Student: An arginine sits in a loop just ahead of a helix at this site on the target, a 4-fold beta flower domain-containing protein from Acidobacteriota. The binder is a nanobody, numbered sequentially rather than by an antibody scheme.

Target: MERPLYDLNGQAVAYIADDGERTICLWNGLAVAYIDEQLDCYGWNGQCLGWIEGGVLFDDRGQGVGFLRAEYSTRLRSEPGRQAKIVKRAKHPKSPPCPRPARPRGNSHLPLIDFLKAGAIDRA

Starting binder: QVQLQESGGGLVQPGGSLTLSCAASGYTSGIDRWGWFRQAPGKENEGVAAIVVALNLKTYADSVKGRFTISRDNAKDTVYLRMNSLKPEDTAIYYCASSYRSSRDFSDMDYWGQGTQVTVSS

Predicted starting complex, target first:
Amino acid sequence: MERPLYDLNGQAVAYIADDGERTICLWNGLAVAYIDEQLDCYGWNGQCLGWIEGGVLFDDRGQGVGFLRAEYSTRLRSEPGRQAKIVKRAKHPKSPPCPRPARPRGNSHLPLIDFLKAGAIDRA
Amino acid sequence: QVQLQESGGGLVQPGGSLTLSCAASGYTSGIDRWGWFRQAPGKENEGVAAIVVALNLKTYADSVKGRFTISRDNAKDTVYLRMNSLKPEDTAIYYCASSYRSSRDFSDMDYWGQGTQVTVSS
């Protein structure tokens, strides 16, 4: 039930934990971000990173960085085994939410892994 | 364009149950959110339940929490509202809505159905 989050090359680099808080963990088990009830993606450090819409994770400029639904890509790569979850630290308070552009603005040049690591409070 | 059609409304006794259905047609690929809303006579439109598809995130108004359940059949482009323990206060026209867009205002929906009447009376 812990749904993979895929980069634009179809590689699962993170997943949404089944912890009731929609925590985004990297494949190594480190919590780096989460999706709140307003669908904003916040880093553990409280920074607004982007938002999720239609199964696509967008950065704060409206560029797609990753996706949840396998049906959005036909070139999914094999998934290695997940490592055990690392004990979570307390989240930092949220910053103000990102603006959301009215329409998608293509794909980000930033790899999903780097996008998510920007939300970490520990070294990823 | 998406067209939404509600069904399943009717007259029911207090404590009874109904299940509403909302069938979508047209270009339904990529719908991000579904919602059920209701409007009672003389009152404003009220959000009742919603589902964010990608996250399977379900939310409910406090007044219906524990009594109503939203669900979705992805294969049929259909959303349901199972209503249990119905009260006279639940009497309203119930509307289905859907949207391709995310919004911090969940009532900000792109498409709306025409509504189905639910009446709870002895």

Tutor: That arginine is the target's R69. Every structure and binding outcome here is computed, not measured. Each trial edits the reference, the best binder so far.

Student: Does D32P+L57E+R104K bind more tightly or more loosely than the start?

Tutor: More loosely, by prediction, with no reliable pose, so the start stays. Binder D32 hydrogen-bonds to target G54, L57 rests against target R22, and R104 pairs with target D40 and bonds to C98's backbone. Lysine keeps that charge but offers fewer hydrogen bonds, though any of the edits could be responsible.

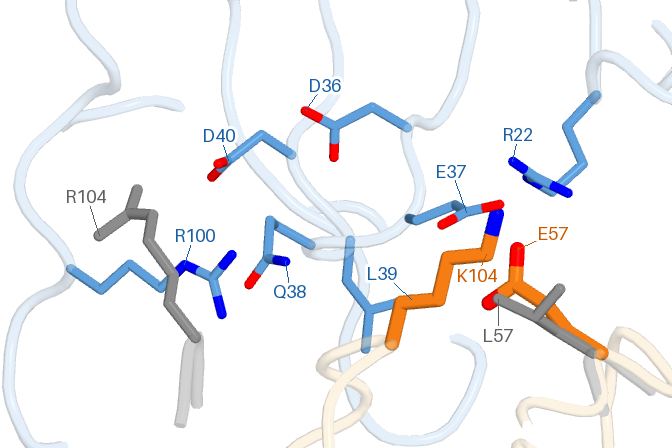
R104K and L57E overlaid on the earlier pose near target R22, D40 and R100, with old side chains gray, new ones orange and target residues blue. In every panel, a dashed line is a polar contact in that particular model; the text counts only contacts that most of the models share.

Student: What's the effect of V52E?

Tutor: Positive, in the prediction, so it becomes the reference. Both side chains lie against target L39. Binder L57 and T59 now reach target E37 and L55 meets L68, while S102 loses its hydrogen bond to target R100. The glutamate finds no charged partner, so the benefit may be indirect.

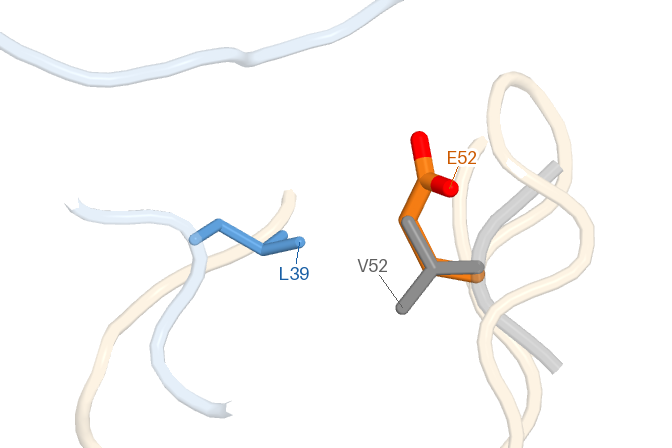
V52E beside target L39.

Student: Is A54S tolerated without loss of affinity?

Tutor: No, predicted affinity falls sharply, and we drop it. The alanine's backbone bonds to target R3, but the serine variant has no dependable pose to explain the loss.

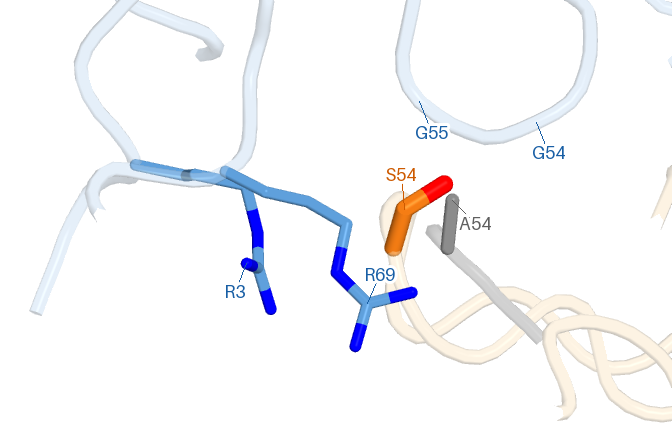
A54S near target R3, G54, G55 and R69.

Student: Does R101T bind more tightly or more loosely?

Tutor: More loosely, as modelled, so the reference stands. Threonine still touches target E53 but gives up arginine's salt bridge to it and a hydrogen bond to target A102's backbone. Charge and reach probably both help here.

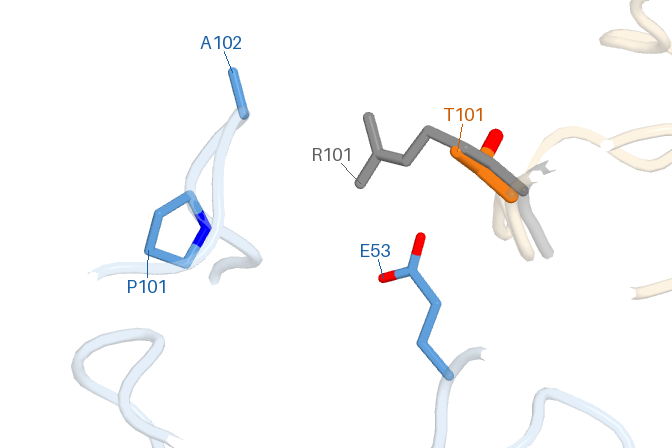
R101T with target E53, P101 and A102.

Student: What's the effect of V53W+A54S+L55V?

Tutor: Strongly positive, by prediction, and all three carry forward. Binder V53 had no steady contact, whereas tryptophan lies against target R3 and R69, an aromatic face suiting arginine's flat, charged tip. S54 keeps the backbone bond to R3 and adds contact with target L68 and R69. V55 trades L68 for target I16, R22 and I52. Binder I31 and D32 also engage R69, through a backbone bond and a salt bridge. No edit gets sole credit, but serine, harmful alone, evidently depends on its neighbors.

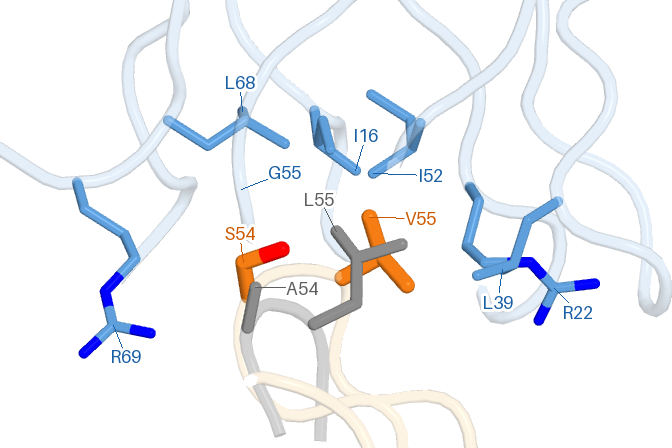
L55V and A54S among target I16, R22, I52, L68 and R69.

Student: Is I31E+V55F+R101Y tolerated?

Tutor: No, a large loss is predicted, without a settled pose, and we discard it. Phenylalanine may crowd V55's place by target I16 and I52, but binder I31, which bonds to R69, and R101, grazing target E53, change too.

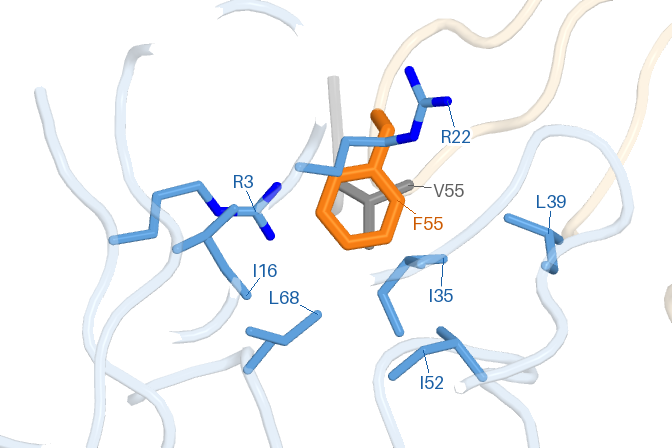
V55F near target I16, R22, I35 and I52.

Student: Tighter or looser with G30I+I31S+E52K?

Tutor: Far looser, as computed, so nothing is kept. The edits add bulk where binder G30 skims target G54 and Y72, shrink I31 beside R69, and reverse the charge beside target L39. With the pose uncertain, I can't separate their effects.

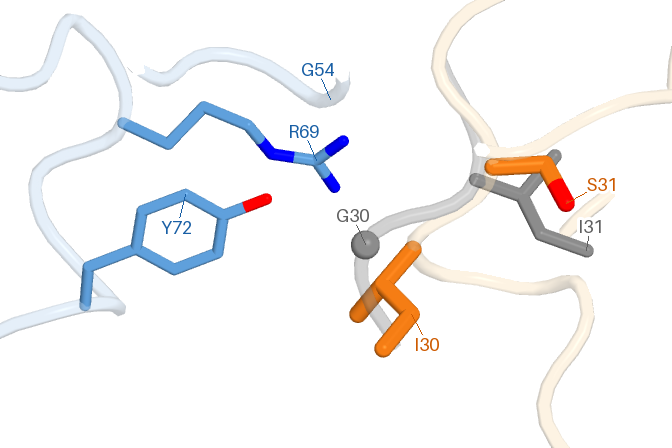
G30I and I31S overlaid on the earlier pose near target G54, R69 and Y72.

Student: And the effect of Y100K?

Tutor: Neutral, by prediction, so we keep tyrosine. Either side chain only brushes target E53 and G54, which probably explains the indifference.

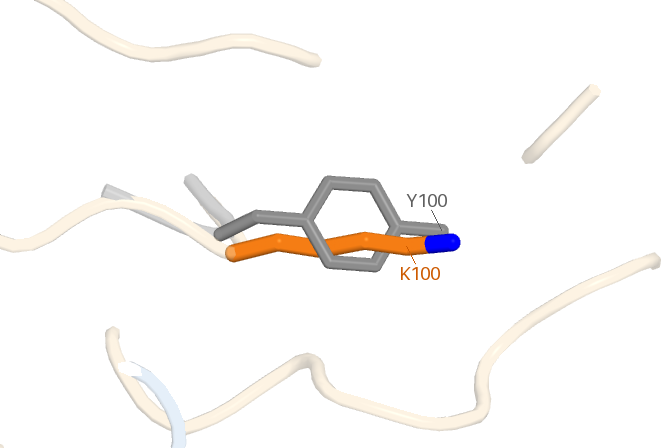
Y100K, with no target residue close enough to draw.

Student: Does affinity survive L57Y+Y100V+R104S?

Tutor: No, it is expected to fall steeply, with no clear pose, and the reference holds. Serine cannot replace binder R104's salt bridge to target D40. That is a plausible cause, though L57's contacts with target R22 and E37 are also at stake.

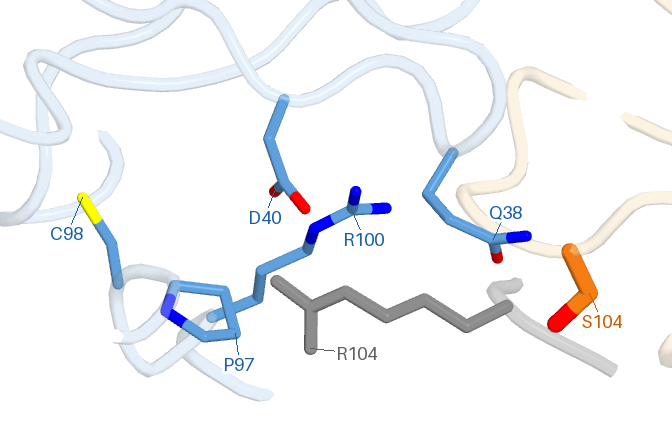
R104S overlaid on the earlier pose near target Q38, D40, C98 and R100.

Student: Does W53I+S54D+V55L bind more tightly or more loosely?

Tutor: Much more loosely, in the model, so it is set aside. Binder D54 gains salt bridges to target R3 and R69, but D32 loses its own to R69. I53 lacks tryptophan's packing against R3, and L55 swaps target I52 for I35. New charge pairs apparently don't make up for the altered fit.

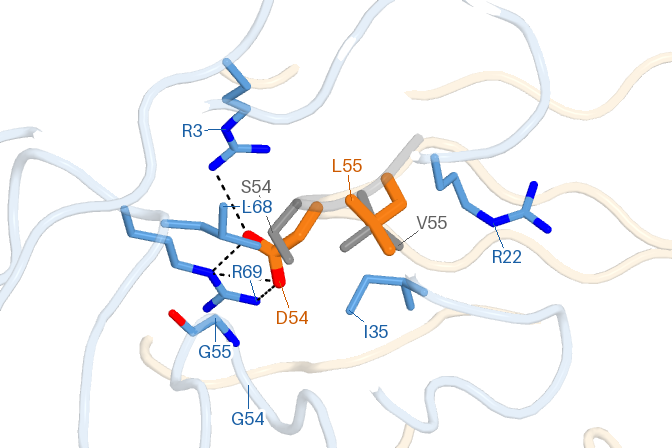
S54D and V55L among target R3, R22, I35 and R69.

Student: What's the effect of S99R?

Tutor: Strongly negative, by prediction, so serine stays. Neither residue steadily touches the target. Binder R101 gains a salt bridge to target E53, but S102 loses hydrogen bonds to target I52 and E53 and contact with L39. Arginine may be reshaping the CDR3 loop.

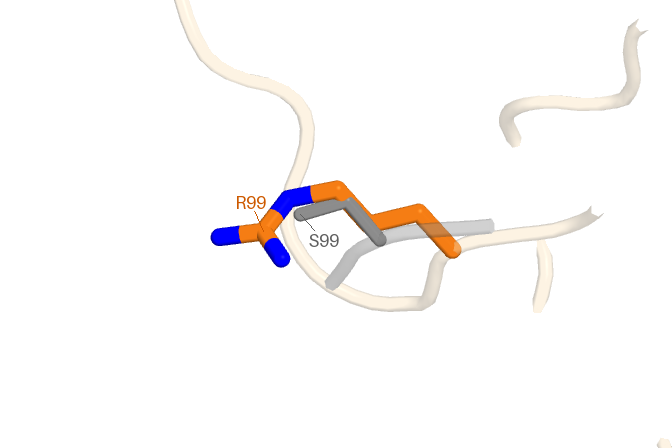
S99R, with no target residue within drawing range.

Student: Is D32Y+S54I+S102K tolerated?

Tutor: No, computed affinity drops greatly, no firm pose emerges, and we reject it. Tyrosine removes the charge pairing with target R69, while larger side chains replace two serines lying close against the target. Lost charge or crowding could be responsible.

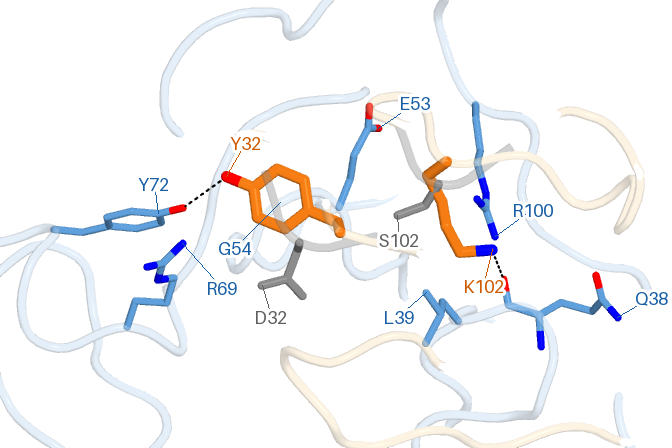
S102K and D32Y near target L39, E53, R69 and R100.

Student: Tighter or looser with G30L+R33N+S54V?

Tutor: Far looser, by prediction, leaving the reference unchanged. Binder G30 and R33 hardly meet the target, while S54 nestles against its L68 and R69. Branched valine may fit poorly there, but no trustworthy pose supports that.

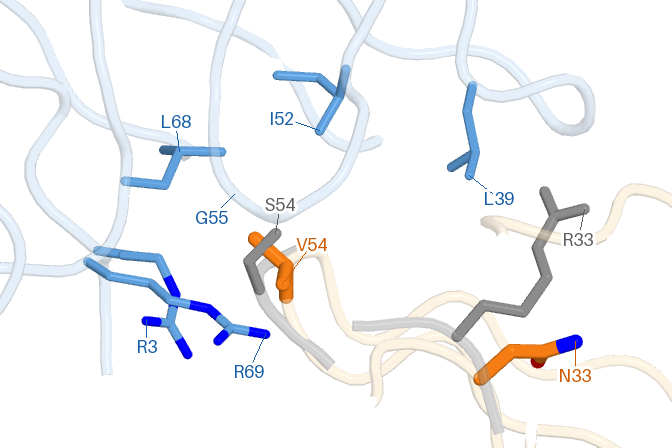
S54V and R33N near target R3, L39, L68 and R69.

Student: What does W34Y+F106W+S107T do?

Tutor: Positive, as modelled, and it becomes the reference. Binder F106 only grazed target E37 and Q38, and none of the new residues makes steady contact. Binder L57 gains target L39, while S102 loses it and a bond to I52. These contacts don't explain the gain.

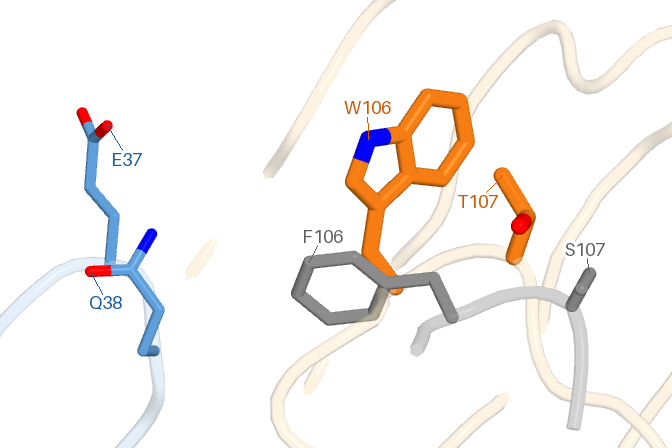
F106W and S107T near target E37 and Q38.

Student: Is W53Y+V55L+L57Y tolerated without loss?

Tutor: No, the predicted loss is large and the pose unresolved, so the reference remains. The ring against target R3 and R69 shrinks, while the side chains by target I52 and L39 grow. Together they may spoil CDR2's fit.

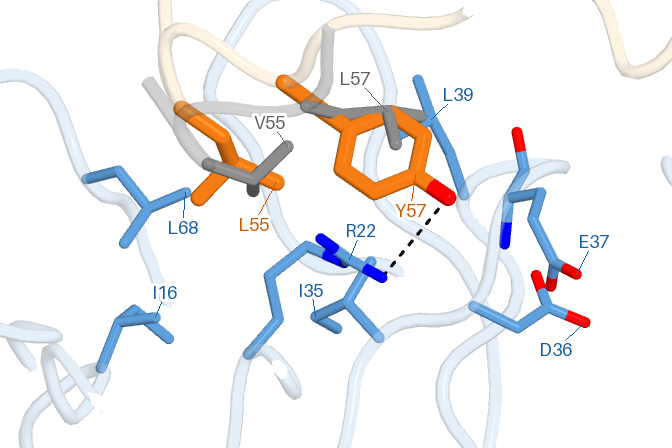
V55L and L57Y near target I16, R22, E37 and L39.

Student: Does E52I+S54P+L57M bind more tightly or more loosely?

Tutor: Much more loosely, by prediction, and we drop it. Binder I52 and M57 keep their predecessors' contacts. P54 retains the bond to target R3 but leaves L68 and R69 for G55, and binder D32 and W53 lose R69 too. That retreat from R69 is the likeliest cost.

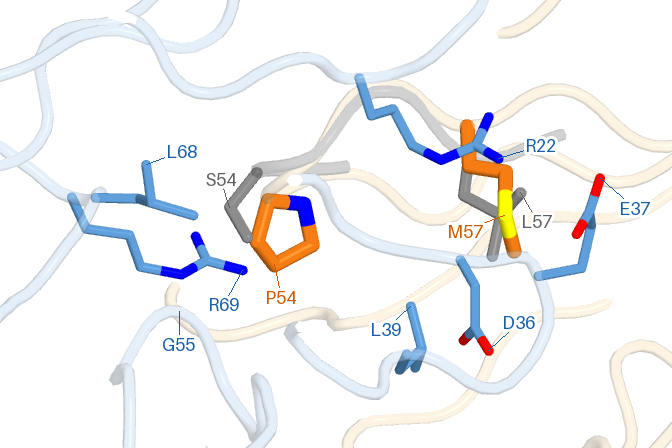
S54P and L57M among target R22, L39, G55 and R69.

Student: What's the effect of V55K?

Tutor: Strongly negative, in the prediction, with no credible pose, so valine stays. It sits against target I16, I52 and R22, where a long, positive side chain probably suits neither the hydrocarbon nor the arginine.

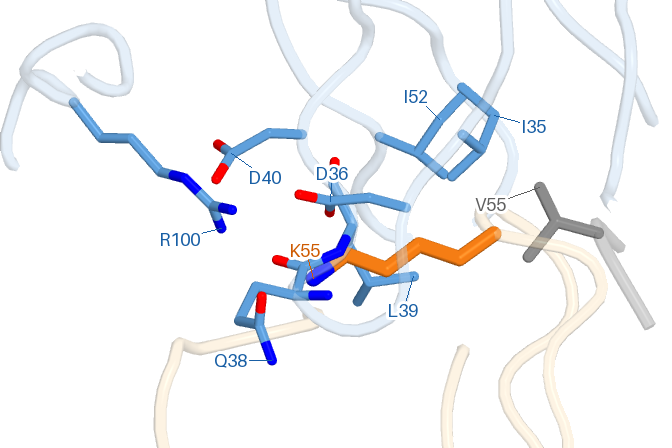
V55K overlaid on the earlier pose near target I35, L39, D40 and I52.

Student: Which design is best overall?

Tutor: The one carrying V52E, V53W+A54S+L55V and W34Y+F106W+S107T. It has a confidently modelled interface and is predicted to bind far better than the start.

Final binder: QVQLQESGGGLVQPGGSLTLSCAASGYTSGIDRYGWFRQAPGKENEGVAAIEWSVNLKTYADSVKGRFTISRDNAKDTVYLRMNSLKPEDTAIYYCASSYRSSRDWTDMDYWGQGTQVTVSS

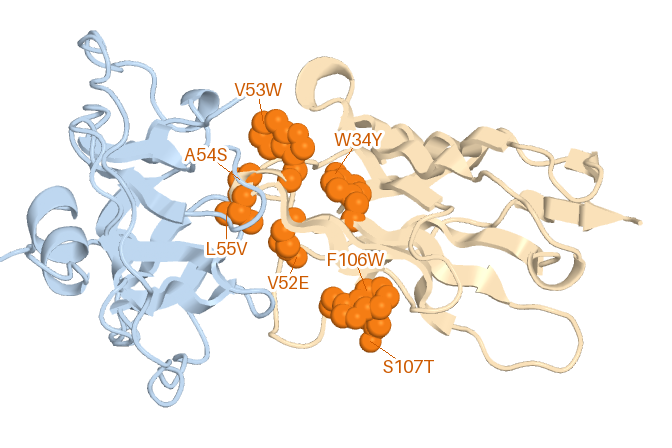
The final complex, with the target pale blue, the binder pale orange and side chains that differ from the start as orange spheres.

Student: What does this target want from a binder?

Tutor: The predictions favor surrounding target R69 with the binder's I31 backbone, an acidic D32, a broad aromatic W53 and a small S54, the last two also holding target R3. They favor compact, hydrophobic V55 against target I16 and I52, with L57 and E52 by target L39. In CDR3, they favor arginines at 101 and 104 for target E53 and D40, and a small, hydrogen-bonding S102.

They disfavor lysine at binder position 55, arginine at 99, threonine at 101, and serine at 54 without its accompanying edits. Greater bulk at 54 or 55, and replacing R104, also look unfavorable, though that evidence comes mostly from combined edits.